# Reworking a nanobody against a copper monooxygenase domain protein

The target was a bacterial copper type II ascorbate-dependent monooxygenase C-terminal domain-containing protein.

Target sequence: MYAASTVVFRIPPGKADYAVKAQHRFQRDGLLLSLQPHMHYRGKSFRYEAQYPDGRKELLLNVPDYDFNWQHKYVFAEPKWLPRGTTLRAIGVYDNSAANPYNPDPTKEVFFGLQSEEEMFIGYFGVIWNAPKSAAKD

Starting nanobody, numbered sequentially along the chain: QVQLQESGGGLVQAGGSLRLSCVASGRTISDDYNVWFRQAPGKERKFVAAIVNEKTLYAESVKGRFTISRDNAKNTVHLQMNSLKPEDTAVYYCHSDDQGSQEEYWGKGTQVTVSS

Predicted starting complex, target first:
Amino acid sequence: MYAASTVVFRIPPGKADYAVKAQHRFQRDGLLLSLQPHMHYRGKSFRYEAQYPDGRKELLLNVPDYDFNWQHKYVFAEPKWLPRGTTLRAIGVYDNSAANPYNPDPTKEVFFGLQSEEEMFIGYFGVIWNAPKSAAKD
Amino acid sequence: QVQLQESGGGLVQAGGSLRLSCVASGRTISDDYNVWFRQAPGKERKFVAAIVNEKTLYAESVKGRFTISRDNAKNTVHLQMNSLKPEDTAVYYCHSDDQGSQEEYWGKGTQVTVSS
């Protein structure tokens, strides 16, 4: 899937509220169909925001209680049209503290990795490129 | 090698119908975002219709006249075009977007000409 993602982050040991951000600037008009956040066990929350070319910001999805064992794909009831020049931002928060019952090791500094004991920061999205705003309507 | 091949274009009088087909080879396209675009002489390529799983989407100018569908067994996408107008005259392109790999595939296009 297309994504707003990064591999550049370092989650300190014991940190309960560590934020990571990534973005994807639309080089084409896009009709956004779905969003799928992806983090591992330390993932606490995840949201998507659009920043339009005129600077206006819009919250597209907020997942305040992220669960790695329940990786939900969020499908828009009506597709969301985003013009070329829009920046789609993914903002996530990790809990690397001992209070997180799913944390494999709160004493470890955590980086990008493919294993579930490591972390990922990926804001997946499904998009039809070059579709007009009118195609979102019934 | 991935190839998309359109067929079913031609010359038709206004009010008539055509059925376009896009046969894919080299990969299964049922999980892709499948789209028809068209390009009239001197104009930009424009969206016509898309099918994603069971959801279909249409440009306003073709709603109610065109129907996109997919035959997964034949790895083929169709565009049924009814009540054709001279404004529908264009080269029609089949497009498949593998969202997983972000690879986009295009056919060579098929000409549709609608005479008044």

Every structure here was computed rather than measured, and every effect on binding is a prediction drawn from the modelled interface.

## The binding loops and the target's N-terminus

Trial 1 paired D31→R in CDR1 with Q102→E in CDR3. Following these mutations, the complex showed severely impaired predicted binding. The binder's D31 had made no lasting contact, while Q102 had hydrogen-bonded to the backbone of target M1 and rested against target Y2. The variant could not be placed reliably on the target, so its contacts could not reveal which change of charge did the damage.

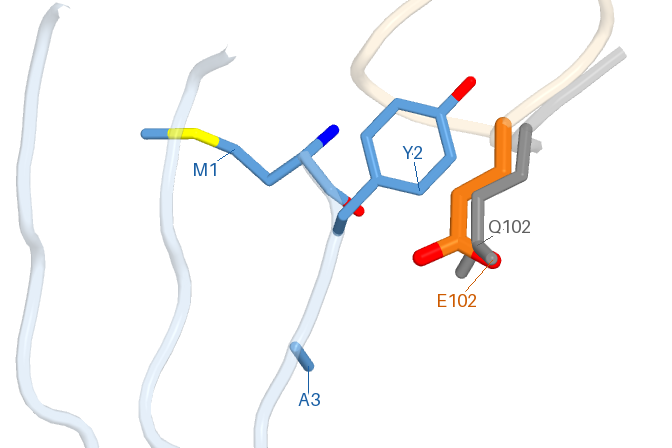
Q102→E beside target M1, Y2 and A3, with the old side chain in gray, the new one in orange and target residues in blue. Here and below, any dashes link polar atoms that lie close in one sampled model; a bond that most other predictions lack is treated as absent in the text.

Trial 2 combined L57→F in CDR2 with Q99→A in CDR3. This variant's affinity was estimated to be far below that of the starting design, still the current lead. L57 had only grazed the target, but Q99 had lain against target M1 and Y2 and hydrogen-bonded to the backbones of M1 and V127. No dependable pose emerged. Alanine lacks glutamine's reach and polar amide, which is a plausible cause, although the bulkier phenylalanine could also have been responsible.

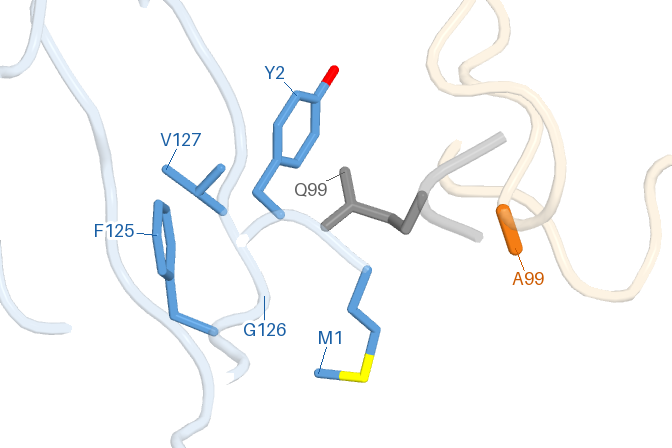
Q99→A laid onto the earlier pose, with target M1, Y2 and F125 to V127.

Trial 3 tested Q102→E alone, and this mutation was expected to lower affinity. The glutamate sat against target M1 and Y2, and its hydrogen bond went to the backbone of Y2 instead of M1. Glutamine can both donate and accept hydrogen bonds, whereas charged glutamate only accepts them, which may explain the switch. The loss was milder than in trial 1, suggesting that D31→R had contributed there.

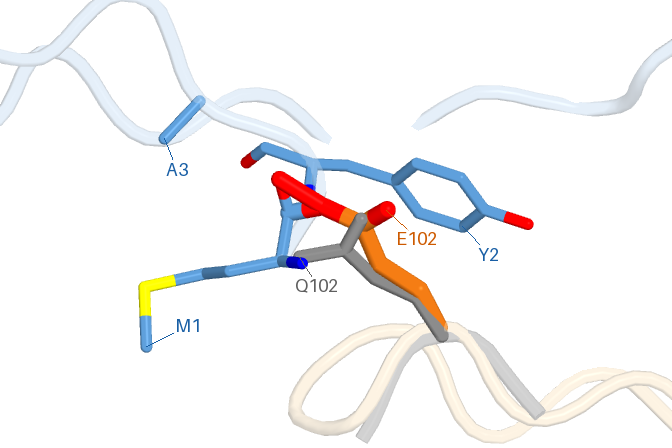
Q102→E with target M1, Y2 and A3.

Trial 4 introduced G100→R in CDR3. The model suggested that this left affinity higher than before. Glycine had held target M1 only through a backbone-to-backbone hydrogen bond. Arginine kept that bond and also packed against M1, so the gain probably came from supplying a long side chain where there had been none. The variant became the current lead.

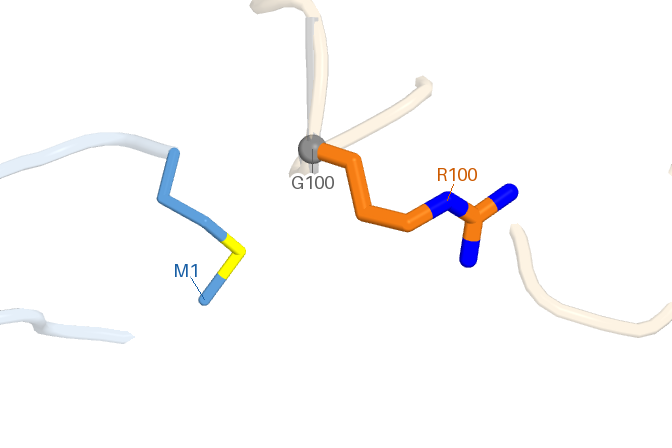
G100→R next to target M1.

## The target's strands and the loops around them

Trial 5 made L57→I, which was predicted to roughly preserve the current lead's affinity. Leucine had brushed target L31, L33, P79, I128 and A135. Isoleucine settled more closely against L31 and A135, but the binder's framework residue F47 lost its own contact with A135. The gain and loss may have cancelled, and the mutation was not kept.

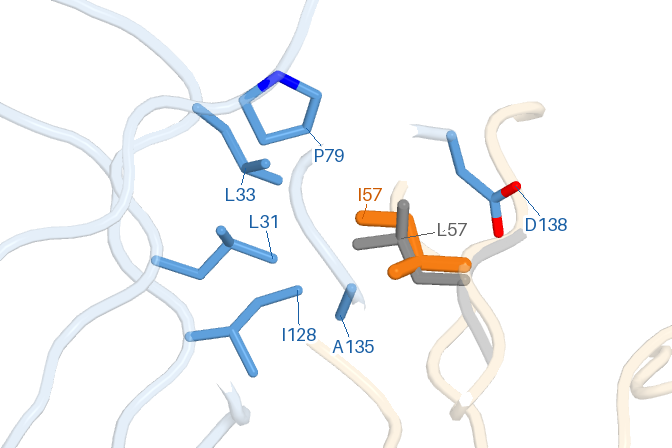
L57→I among target L31, L33, P79, I128 and A135.

Trial 6 turned to CDR1 with Y33→N, and the prediction was much weaker binding. The binder's tyrosine had lain across target L33, G126, V127 and I128, a largely nonpolar patch of strand. With asparagine, the model found no convincing way to dock the binder. A short, polar side chain probably could not cover the surface that the broad ring had covered.

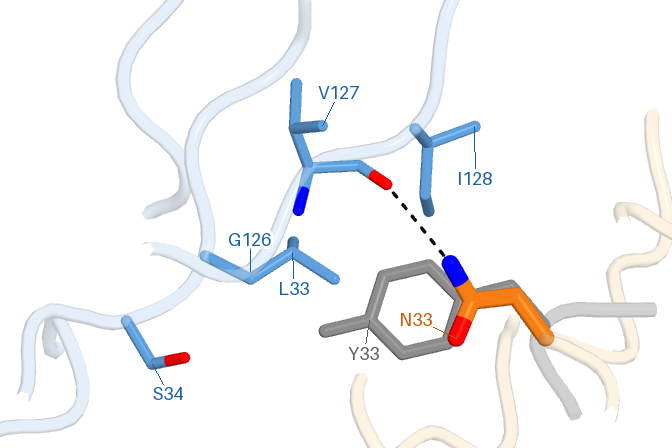
Y33→N facing target L33, S34 and G126 to I128.

Trial 7 exchanged one positive residue for another with R100→K. Following this swap, modelled binding was essentially unchanged. Lysine reproduced both the backbone hydrogen bond and the packing with target M1. This suggests that arginine's guanidinium tip mattered less than something the two residues share, such as length or charge. The current lead retained R100.

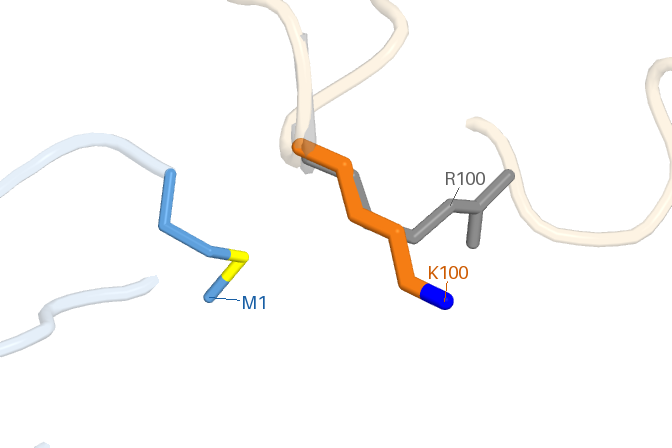
R100→K next to target M1.

Trial 8 joined Y33→M with Y58→F in CDR2. The variant's estimated affinity was far lower than the current lead's. Methionine still reached target L33, G126 and V127 but no longer I128, while binder position 58 skimmed target A135 with either ring. Elsewhere, F47 parted from target A135, K55 left target P79, and R100 lost its backbone bond to target M1. A flexible chain in place of the flat Y33 ring may have unsettled the whole interface, though neither mutation was tested alone.

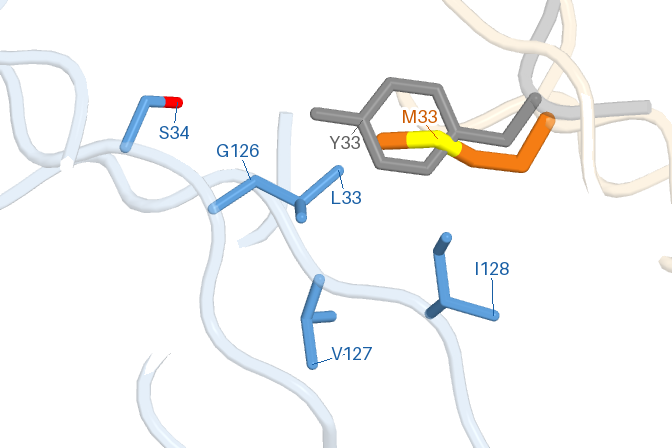
Y33→M with target L33, S34 and G126 to I128.

Trial 9 brought together Y33→G and, in CDR3, D97→Q. The pair was expected to lower affinity sharply. In the current lead, Y33 had covered the strand patch while D97 had touched and hydrogen-bonded to target Y2. The variant adopted a different pose, with G33 just grazing target V8, and Q97 lying against V8 and bonding to target T6. Those new contacts apparently did not make up for the old ones.

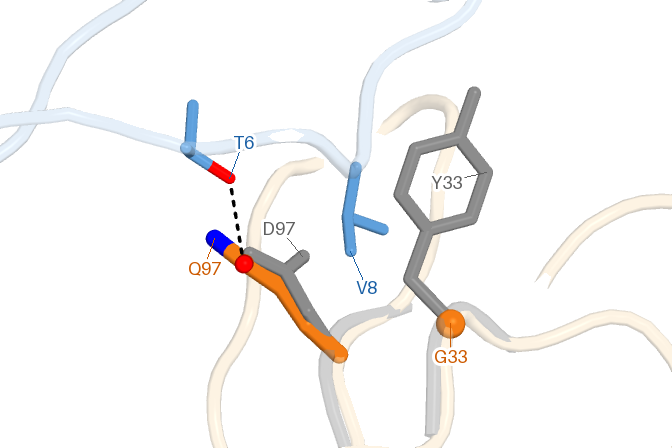
Y33→G and D97→Q near target T6 and V8, with the old binder laid onto the new pose.

Trial 10 placed A50→P in CDR2. According to the model, this left affinity much lower than before. Proline pressed against target I128, which alanine had scarcely reached, but K55 lost target P79 and the framework's K63 lost its hydrogen bond to the backbone of target K137. Proline restricts the backbone and has no amide hydrogen to donate, so it may have distorted this part of the binder.

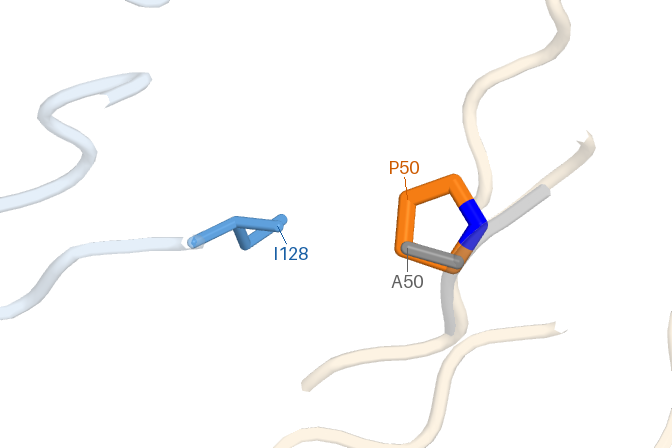
A50→P beside target I128.

Trial 11 combined L57→I with D97→N. Compared with the current lead, these mutations were predicted to reduce affinity greatly, and they yielded no trustworthy pose. Because L57→I alone had been about neutral, suspicion fell on D97→N. Asparagine is nearly the same size as aspartate but uncharged, so the carboxylate may have been important for the hydrogen bond to target Y2 or for the shape of CDR3.

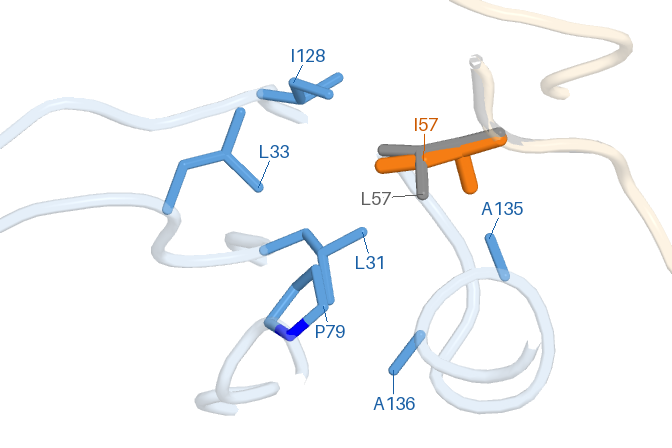
L57→I laid onto the earlier pose, among target L31, L33, P79, I128 and A135.

Trial 12 made Y33→F together with E104→D in CDR3. The computed verdict was that binding weakened drastically, with no settled pose to inspect. Phenylalanine kept the ring that had covered the strand patch but dropped its hydroxyl. Aspartate kept the charge that had formed a salt bridge with target R28 but shortened its reach. Either change, or both, could have caused the loss.

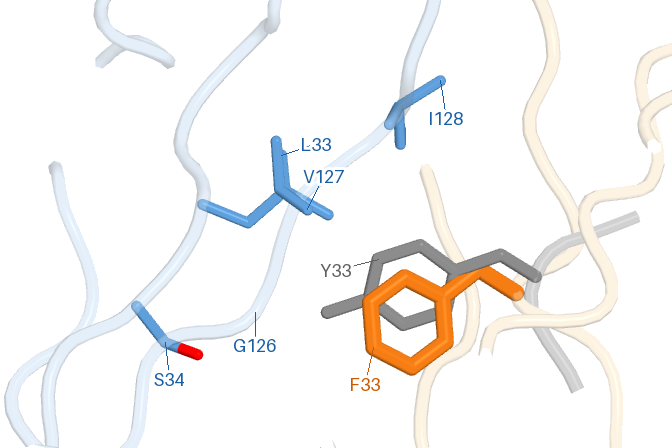
Y33→F facing target L33, S34 and G126 to I128.

## CDR2 and the residues around target Y2

Trial 13 paired K55→I in CDR2 with Q102→E. Following these mutations, the complex showed improved predicted binding. K55 had rested on target P79, whereas isoleucine made no consistent contact. E102 packed against target M1 and Y2, as glutamine had in the current lead, and again moved its hydrogen bond from the M1 backbone to that of Y2.

The contacts do not explain why this pair helped when Q102→E alone had hurt. The positive R100, absent in trial 3, may have made a nearby negative charge more welcome, or K55→I may have acted indirectly. Both mutations joined R100 in the current lead.

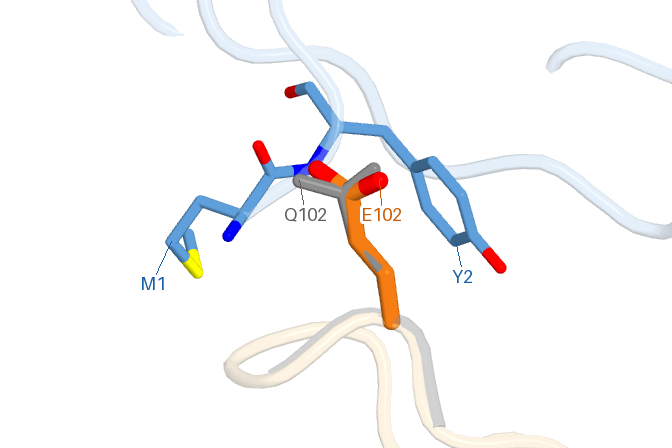
Q102→E with target M1 and Y2.

Trial 14 introduced Q99→V and R100→L. This variant's affinity was estimated to fall far short of the current lead's, and its position on the target was uncertain. Q99 had been touching target Y2 and bonding to the backbone of target V127, while R100 held target M1. Valine has no polar group to offer V127, and leucine is shorter than arginine and uncharged. The result resembled trial 2, but here too Q99 was not changed alone.

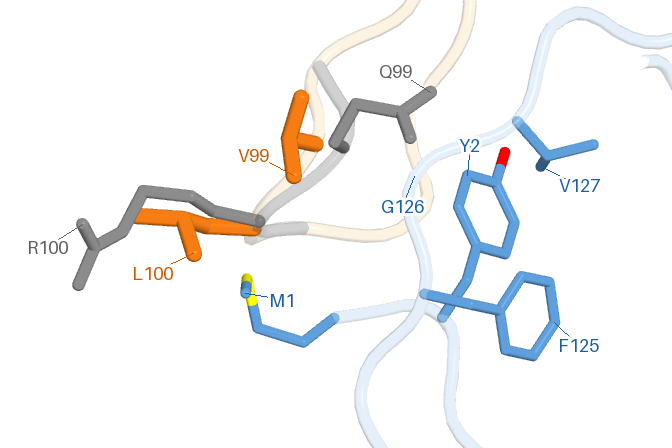
Q99→V and R100→L laid onto the earlier pose, with target M1, Y2 and F125 to V127.

Trial 15 tried V52→L in CDR2, a mutation expected to cut affinity steeply. Valine had fitted against both L33 and I128 of the target, but leucine retained only L33. Both residues are hydrophobic, so the likely issue was shape: valine branches next to the backbone, while leucine carries its bulk farther out.

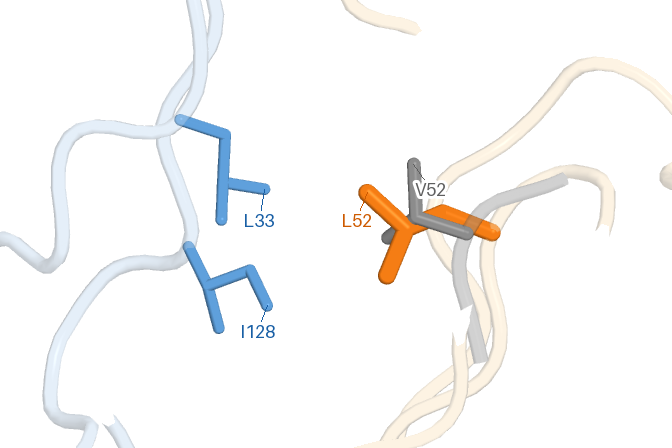
V52→L beside target L33 and I128.

Trial 16 made E102→D. The model indicated that this left affinity far below where it had been. Aspartate hydrogen-bonded to the backbones of both target M1 and Y2 and stayed against Y2, but gave up glutamate's packing with M1. The added bond apparently did not compensate, perhaps because the shorter side chain covered less of the target's N-terminus.

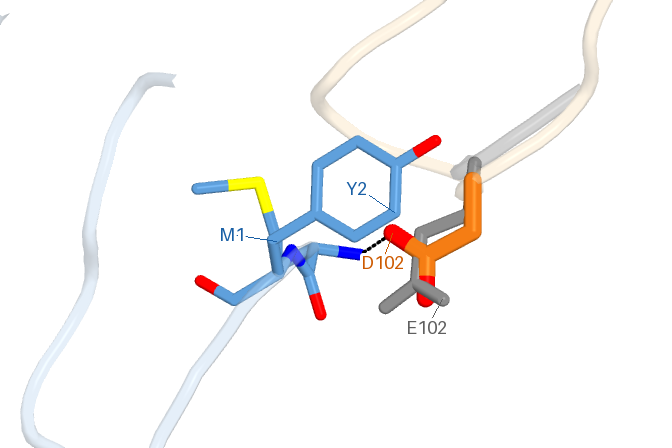
E102→D with target M1 and Y2.

Trial 17 tested D97→W. Relative to the current lead, it was predicted to reduce affinity severely, and no reliable complex was obtained. Aspartate had sat against target Y2 and hydrogen-bonded to it. Tryptophan may have crowded that site, but the much smaller asparagine had also fared badly in trial 11, so loss of the carboxylate is the more general explanation.

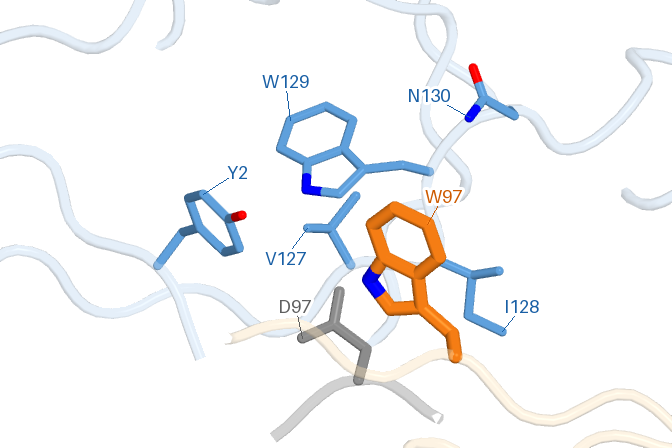
D97→W near target Y2 and V127 to N130.

Trial 18 combined Y33→P with E102→D. The prediction was a large drop in binding, with no clear pose. Proline removed the aromatic ring from the target's strand patch and would also constrain CDR1. However, E102→D alone had already been very costly and had lost the packing with target M1, so proline's share could not be separated.

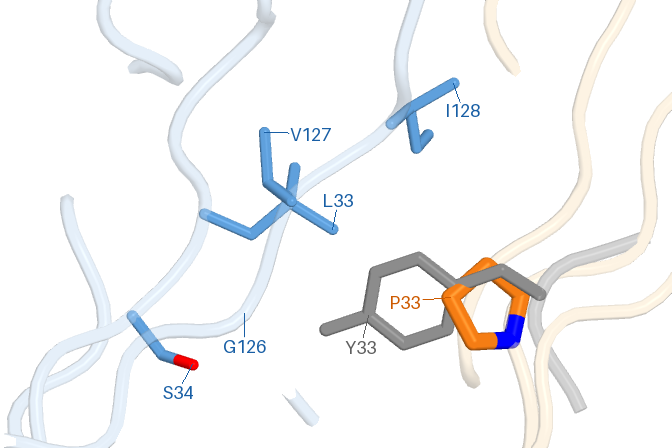
Y33→P facing target L33, S34 and G126 to I128.

## The interface as a whole

The best design came from trial 13 and carried K55→I, G100→R and Q102→E. Its interface was modelled with confidence, and its predicted binding was far better than that of the starting nanobody.

Final sequence: QVQLQESGGGLVQAGGSLRLSCVASGRTISDDYNVWFRQAPGKERKFVAAIVNEITLYAESVKGRFTISRDNAKNTVHLQMNSLKPEDTAVYYCHSDDQRSEEEYWGKGTQVTVSS

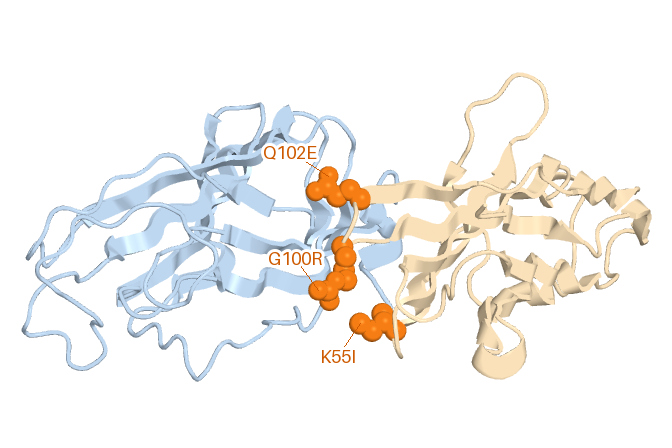
The final complex, with the target in pale blue, the binder in pale orange and the side chains of I55, R100 and E102 as orange spheres.

At the target's N-terminus, the predictions favored a CDR3 that combines hydrogen bonds with side chains long enough to pack. That meant arginine or lysine at binder position 100 against target M1, aspartate at 97 for target Y2, and probably glutamine at 99 to link target Y2 and V127. At 102, glutamate was strongly preferred to aspartate, but it came out ahead of glutamine only in the company of R100 and I55.

On the target's strands, the predictions favored tyrosine at binder position 33 and compact valine at 52. Every variant lacking Y33 fared far worse, although only asparagine was tested alone. Around this core, the framework's F37 met target N130, and F47 covered target I128, A131, P132 and A135. L57 rested on target P79, K63 bonded to the backbone of target S134, and E104 paired with target R28.

The predictions argued against proline at binder position 50, leucine at 52, replacing Y33 or D97, and shortening E102. Even a single methylene group, added at 52 or removed at 102, carried a large predicted cost.